The target was a TlpA family protein disulfide reductase from Sphingobacteriaceae. Its binding site combined hydrophobic side chains on strands and helices, a strand backbone available for hydrogen bonding, and a loop carrying both acidic and aromatic residues.

Target sequence: MRGQVVLIDFWGSWCGPCKVSMPHLKGLYSKYKENGFEIVGIAQEHGKTLEVSKNSWNNAIGELGLEWINVLNNDGKEQFDIVKAYHVRGFPTKILLDEEGKVLLRVTASATNDIDRALQDIYGF

Starting nanobody: QVQLVESGGGLVQAGGSLRLSCAVSGRTSDIVLAGWFRQAPGKEREFVATIYWKAGLALYADSVKGRFTISRDTAKNMVFLQMNSLKIEDTALYYCAVIGSRTISSVAKPGEYDYWGQGTQVTVSS

Modelled complex:
Amino acid sequence: MRGQVVLIDFWGSWCGPCKVSMPHLKGLYSKYKENGFEIVGIAQEHGKTLEVSKNSWNNAIGELGLEWINVLNNDGKEQFDIVKAYHVRGFPTKILLDEEGKVLLRVTASATNDIDRALQDIYGF
Amino acid sequence: QVQLVESGGGLVQAGGSLRLSCAVSGRTSDIVLAGWFRQAPGKEREFVATIYWKAGLALYADSVKGRFTISRDTAKNMVFLQMNSLKIEDTALYYCAVIGSRTISSVAKPGEYDYWGQGTQVTVSS
Repeated sequence: MRGQVVLIDFWGSWCGPCKVSMPHLKGLYSKYKENGFEIVGIAQEHGKTLEVSKNSWNNAIGELGLEWINVLNNDGKEQFDIVKAYHVRGFPTKILLDEEGKVLLRVTASATNDIDRALQDIYGF
Repeated sequence: QVQLVESGGGLVQAGGSLRLSCAVSGRTSDIVLAGWFRQAPGKEREFVATIYWKAGLALYADSVKGRFTISRDTAKNMVFLQMNSLKIEDTALYYCAVIGSRTISSVAKPGEYDYWGQGTQVTVSS
């Protein structure tokens, strides 16, 4: 039975350390996506308008070649703010969740070794 | 190309429970998110809950968190909303909706959702 594990990646186009980690995340995604691993990128942008923020976000997705689910947290915050819901205080933050939504691991630095070890333990390779 | 049909609405007393169902048909392989919105008379359609189709991660509006549970069955192409501790202010027409895009500008805005059901009425009485 494959594990339905989600990595939430809190980032922004303005965040150098976030972007440095993207090649490694792409490697993890390629390695595990057929086994039920999903990445959800949650971006918070700092444009002066929503339109500027959307443009920066879309440009960064294209430039970085991000192929997983990407969600912008700049609009609709009065109804739901994902960054606030997960108590994210800074970027980068990566949160690994099990299929029930329980937090398995929370990393607040660009180093992803703990994530690598967790995924290897879950999937066995 | 995707059709959604809601069911399970009805009249219920405050404090009661209802379970809404949404049958999804057509080209379902591209579904990324499935969610529920509601619209009370004279108000705008508002976000209730959404669930990542494959991963099962659920997100809730603050107004329903702790009372409502969204779930899905990908084998049967069903989305559900279990509504507990219902309040008079939960009275609304409830819509099922899905997103087929992997780039999502907001999970909470109706304009982001590609396909919609007809709605099912939930009426909560004192």

Residues were numbered sequentially along each chain, without an antibody numbering scheme. All structures and binding changes came from computational prediction, and none was measured.

At the outset, the binder's CDR3 paired backbone to backbone with target N70 and L72 and reached the loop around target D75. CDR2 covered target I8, V40, I69, F80 and L97. This design was the first running best.

The model predicted that I104->L + S106->Q greatly weakened the interface. Binder I104 had paired with the backbone of target N70 and L72 and rested on V71, while binder S106 hydrogen-bonded to the backbone of target D75. The mutant had no reliable pose, so the damage could not be located.

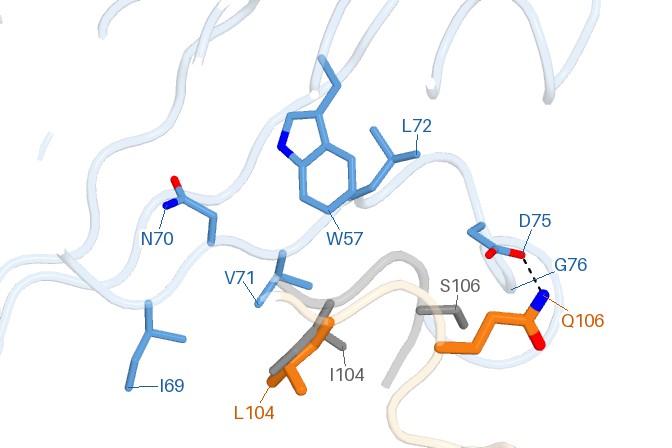
I104->L + S106->Q near target N70, V71, L72 and D75, with old side chains in gray, new ones in orange and target residues in blue. Each close-up shows one of several predicted models, with close polar atoms joined by dashes; some don't hold up in repeat predictions, and the text doesn't count them.

Predicted target engagement for I104->W + S106->H fell far below the running best. Again no dependable pose emerged. Rings may have been too bulky beside the paired backbones or the target's D75 loop.

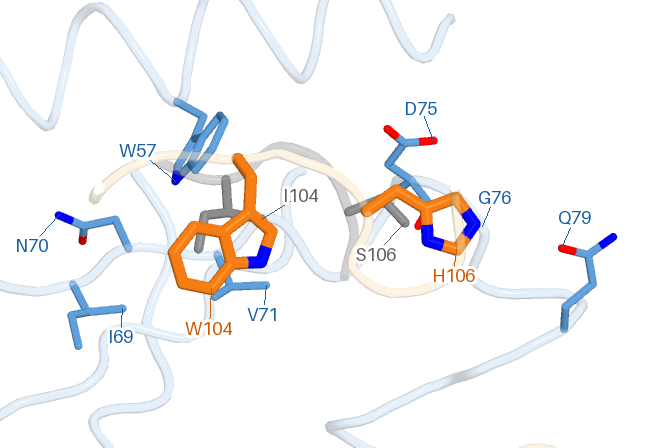
I104->W + S106->H near target N70, V71 and D75.

Following K54->R + S106->Y, the complex showed impaired predicted binding. In CDR2, arginine only grazed the target, as lysine had. Tyrosine lay against target D75 and G76, trading serine's hydrogen bond for one to the G76 backbone. Binder K109 stopped packing on target D75, perhaps crowded by the ring.

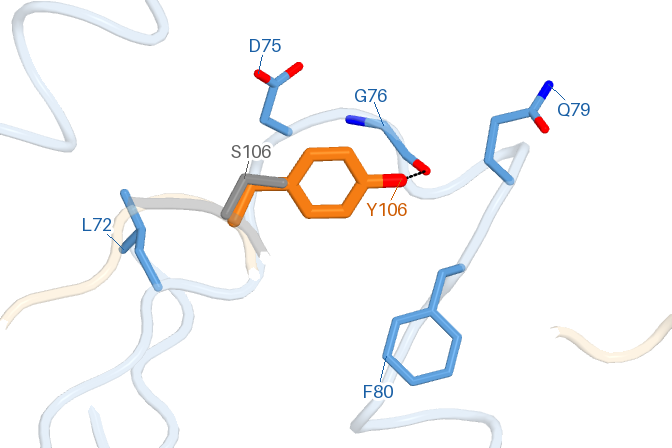
S106->Y near target D75, G76 and Q79.

The computed outcome for T103->V + K109->L was a gain, making this mutant the running best. Valine kept threonine's contact with target W57, with a methyl replacing the hydroxyl, which plausibly suited an aromatic neighbor. Leucine gave up lysine's salt bridge to target D75 and packed against D75 and G76. The gain could have come from either edit.

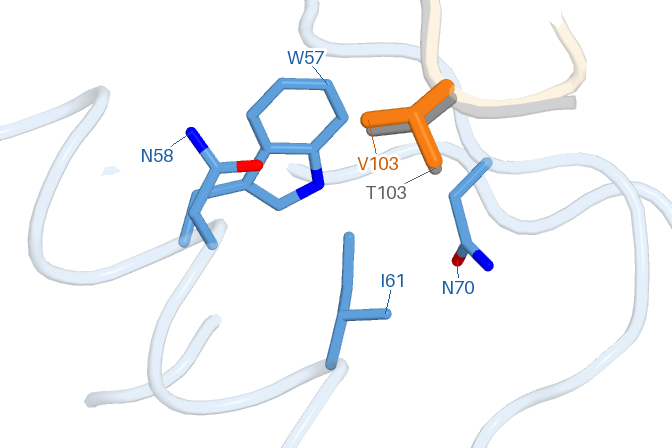
T103->V near target W57, N58 and I61.

The K54->R + R102->K mutant was predicted to bind more strongly, and both edits were carried forward. Binder R54 now formed a salt bridge with target E38, which lysine had only brushed. Binder K102 lost arginine's hydrogen bonds to target Y29 and E67 and its contact with W68, but kept the packing on I69 and the backbone pairing with N70. Those retained contacts were probably the more important ones.

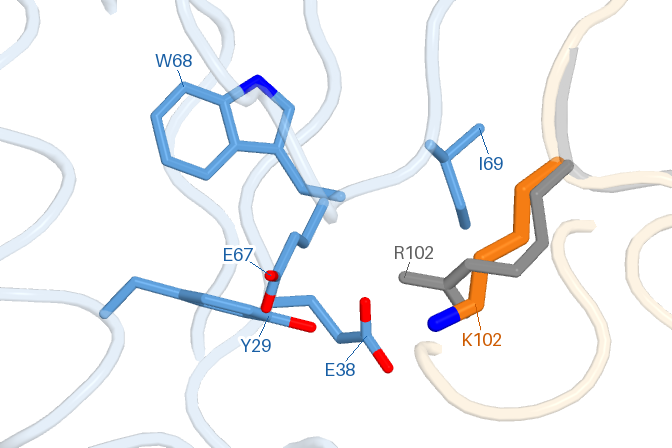
R102->K near target Y29, E67, W68 and I69.

For R54->N + L109->G, the predicted verdict was strongly detrimental. Asparagine reduced the salt bridge with target E38 to a hydrogen bond, and glycine left target D75 and G76 without leucine's cover. Binder contacts with target F80, I82 and Y86 also thinned, possibly because glycine loosened CDR3.

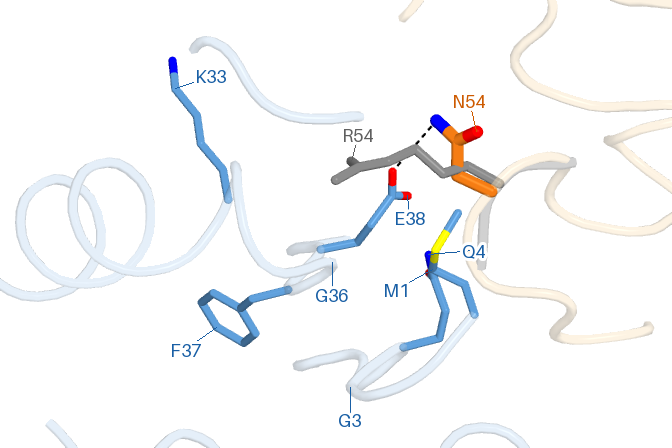
R54->N near target Q4, K33 and E38.

According to the model, R54->H + A108->H weakened the interface severely. Histidine at binder position 54 scarcely reached target E38. In CDR3, A108 had rested against target Q79 and F80, whereas H108 met D75 and F80. Binder S106 lost its hydrogen bond and CDR2 contacts rearranged, suggesting that the ring fitted poorly in alanine's space.

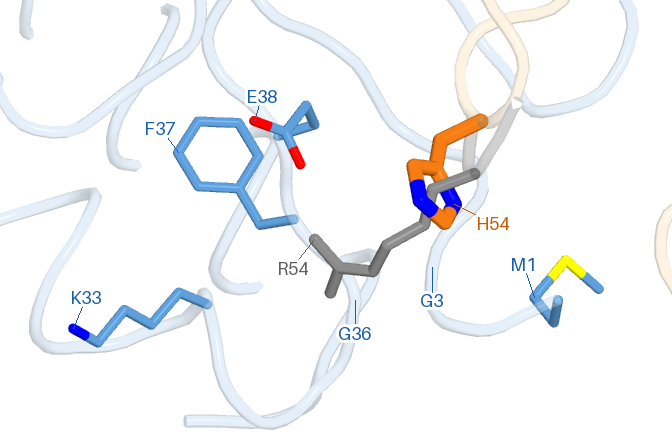
R54->H near target K33, F37 and E38.

With Y52->E + R54->E, modelled engagement was comparable to the running best, which was retained. Binder E52 kept tyrosine's contact with target I69, lost V40 and brought a like charge near E38, while binder E54 abandoned the salt bridge. Binder L57 took over target V40, but the contacts did not fully explain this tolerance. The salt bridge appeared dispensable.

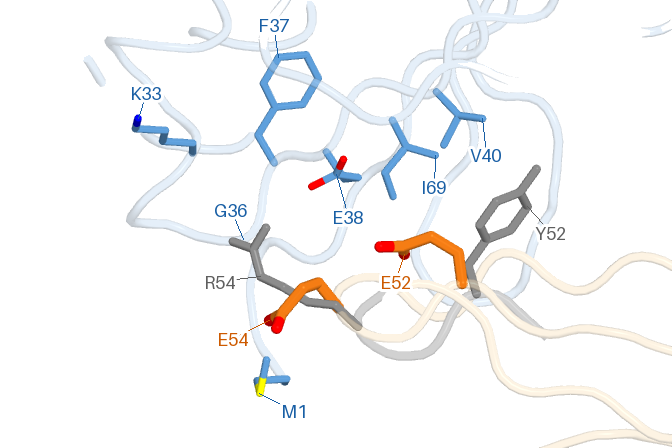
Y52->E + R54->E near target E38, V40 and I69.

After Y52->N + R54->S, predicted binding was impaired. Asparagine made only glancing contact with target V40 and I69, where tyrosine had packed. Serine replaced the salt bridge with a hydrogen bond to target E38 and bonded to Q4 through its backbone. Poorer cover of the hydrophobic patch may have mattered, since even glutamate had still packed on target I69.

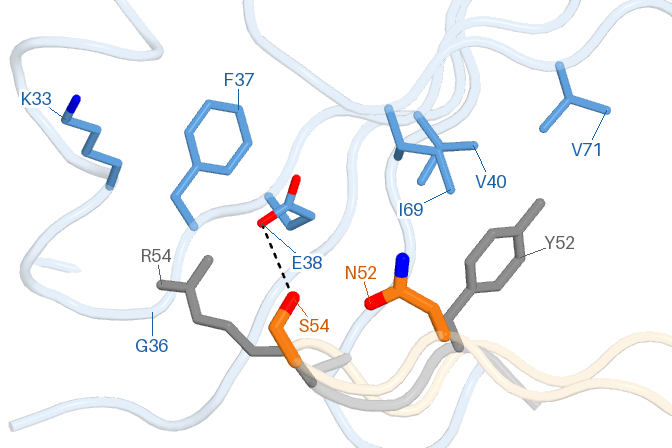
Y52->N + R54->S near target E38, V40 and I69.

The predicted result of K102->Y + I104->L was a large loss. Both new residues preserved the backbone pairing and the packing on target I69 and V71, so their own contacts did not explain it. Elsewhere, binder S106 lost its hydrogen bond and CDR2 lost contact with target Y86 and L97, hinting at a change in seating.

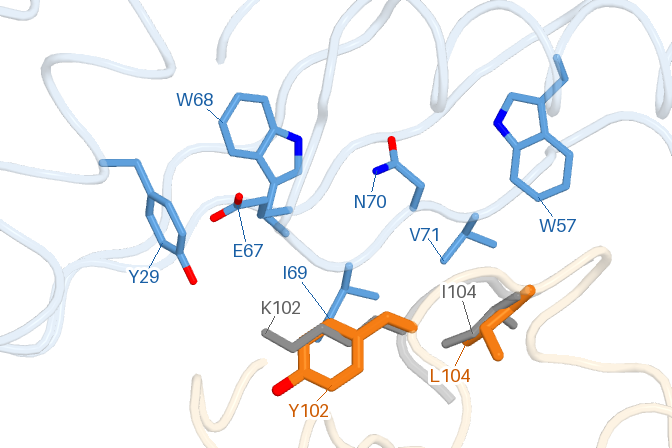
K102->Y + I104->L near target I69, N70 and V71.

The K102->R + V103->I mutant was expected to bind about as strongly as the running best and was not adopted. Arginine kept lysine's contacts and added hydrogen bonds to the backbone of target L66 and W68. Isoleucine extended from target W57 to I61. The extra contacts brought no evident benefit.

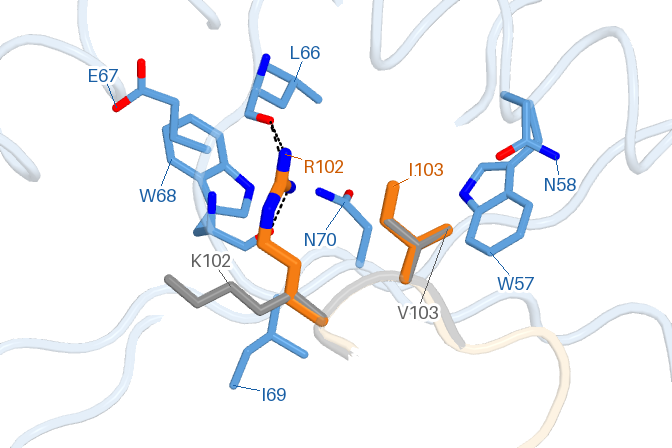
K102->R + V103->I near target W57, L66, W68 and I69.

The model judged L59->Y + A108->K highly detrimental. In CDR2, tyrosine kept leucine's contact with target F80 but exchanged Y86 for I82. Lysine left alanine's contact with target Q79 and hydrogen-bonded to the backbone of D75 and F80. Meanwhile binder S106 lost its bond to target D75 and framework F47 came off target F80, as though the larger residues had displaced their neighbors.

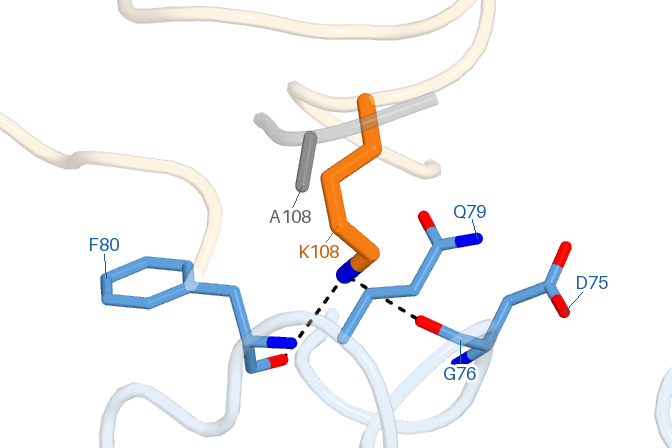
A108->K near target D75, G76, Q79 and F80.

In the prediction, S106->L + V107->L sharply weakened the interface, and no trustworthy pose remained. Leucine could not supply serine's hydroxyl near target D75. Binder V107 had nestled against target V71 and I82, where a longer side chain may not have fitted.

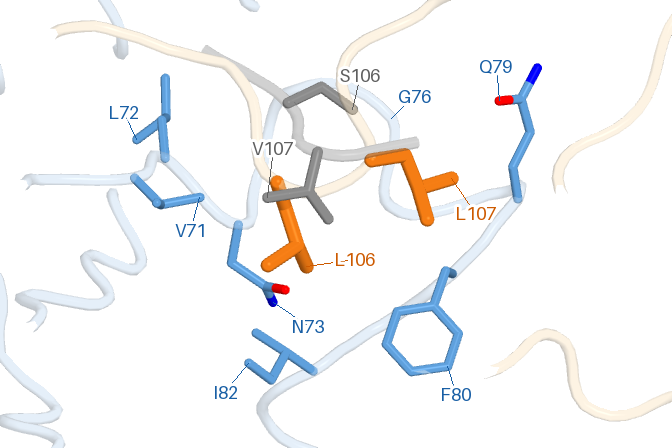
S106->L + V107->L near target V71, L72, F80 and I82.

Computed engagement was greatly reduced for R54->G + A108->E, and the pose was uncertain. Glycine removed the side chain that had met target E38. Glutamate added bulk and charge where alanine had touched target Q79 and F80, in an already acidic loop.

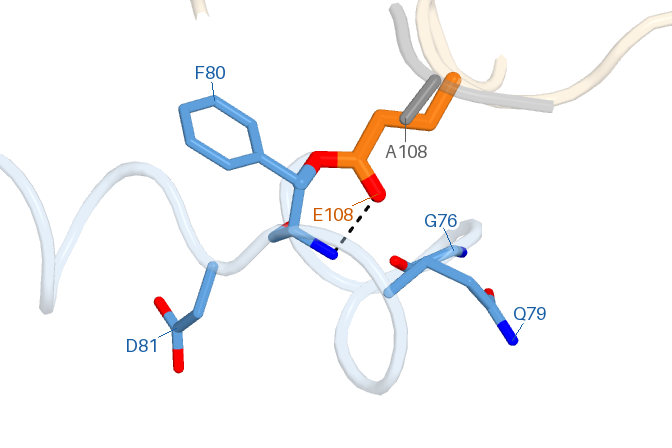
A108->E near target Q79, F80 and D81.

Following K102->R + A108->P, predicted binding was severely impaired, with no credible pose. Arginine at binder position 102, beside target I69, had been tolerated earlier, so suspicion fell on proline. Its ring may have distorted the CDR3 backbone next to target Q79 and F80.

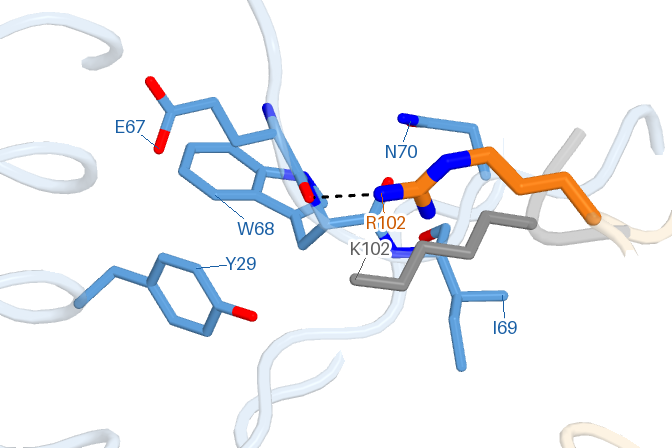
K102->R near target E67, I69 and N70.

For Y52->F + E112->Y, the modelled outcome was a gain, and the mutant became the running best. Phenylalanine kept tyrosine's contacts with target V40 and I69 and added V71, consistent with a nonpolar patch that needed no hydroxyl. Binder E112 had made no lasting contact, whereas Y112 packed against and hydrogen-bonded to target K54 and D75. Their separate contributions were unresolved.

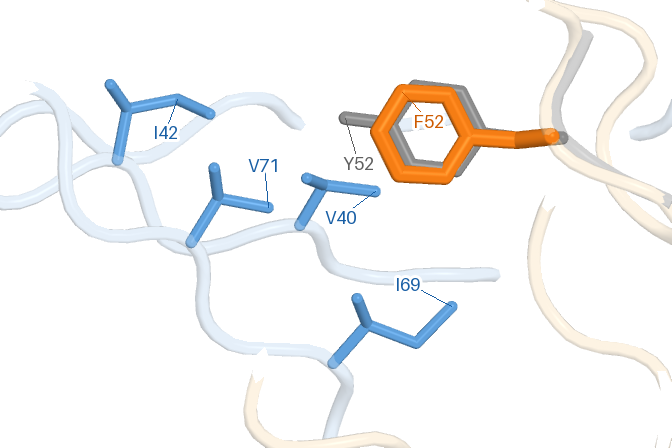
Y52->F near target V40, I69 and V71.

The L57->I + L59->E mutant appeared, by prediction, to bind about as strongly as the running best, which stood. Isoleucine shifted from target I8 to V6 and L97. Glutamate lost leucine's contact with target I82 but still packed on F80 and Y86 and hydrogen-bonded to the latter, which perhaps offset the cost of its charge.

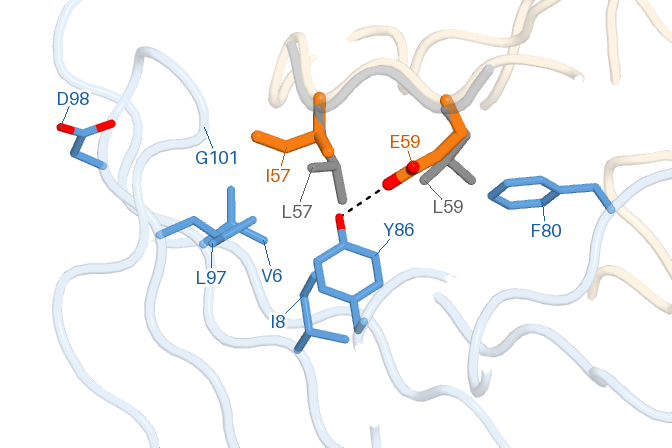
L57->I + L59->E near target V6, I8, F80, Y86 and L97.

The computed verdict on L59->M + S106->R was strongly unfavorable. Methionine kept target F80 but lost I82 and Y86. Arginine replaced serine's hydrogen bond with a salt bridge to target D75, yet the pose shifted and binder V107, A108 and L109 each lost a contact. The new charge pair seemingly could not pay for the disturbed fit.

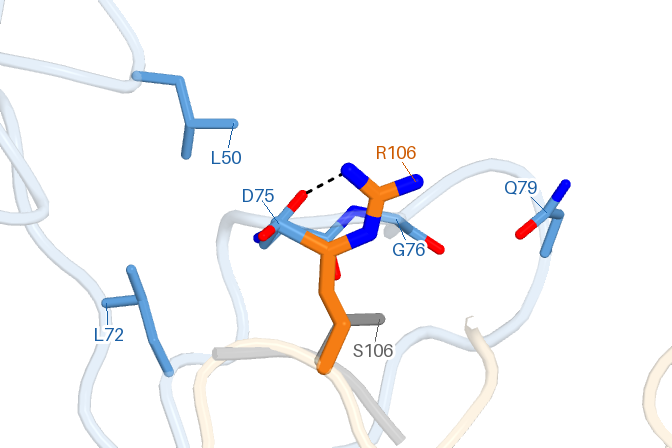
S106->R near target L72, D75 and G76.

The best design overall carried Y52->F + K54->R + R102->K + T103->V + K109->L + E112->Y. It was predicted to bind far better than the start, with a confidently modelled interface.

Final sequence: QVQLVESGGGLVQAGGSLRLSCAVSGRTSDIVLAGWFRQAPGKEREFVATIFWRAGLALYADSVKGRFTISRDTAKNMVFLQMNSLKIEDTALYYCAVIGSKVISSVALPGYYDYWGQGTQVTVSS

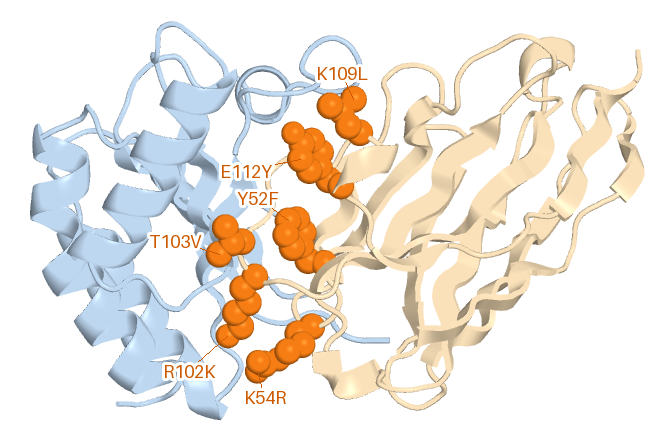
The final complex, with the target in pale blue, the binder in pale orange and side chains that differ from the start as orange spheres.

Taken together, the predictions favored a CDR3 paired through positions 102 and 104 with the backbone of target N70 and L72, flanked by hydrophobic packing. In the binder, they favored lysine or arginine at 102, valine or isoleucine at 103 against target W57, and I104 and V107 against target V71. Leucine at 109 and tyrosine at 112 suited the surface around target D75. In CDR2, they favored phenylalanine at 52 over target V40, I69 and V71, an aliphatic residue at 57, and leucine or glutamate at 59, reaching both target F80 and Y86. Binder R54 complemented target E38, though that salt bridge was not essential.

The predictions disfavored replacing binder I104, enlarging the small S106 and A108, or putting glycine at 109. Every such mutant fared worse, although each carried a second edit that could have shared the blame. Around the target's D75 to F80 loop, preserving a close fit appeared to matter more than adding hydrogen bonds or charge pairs.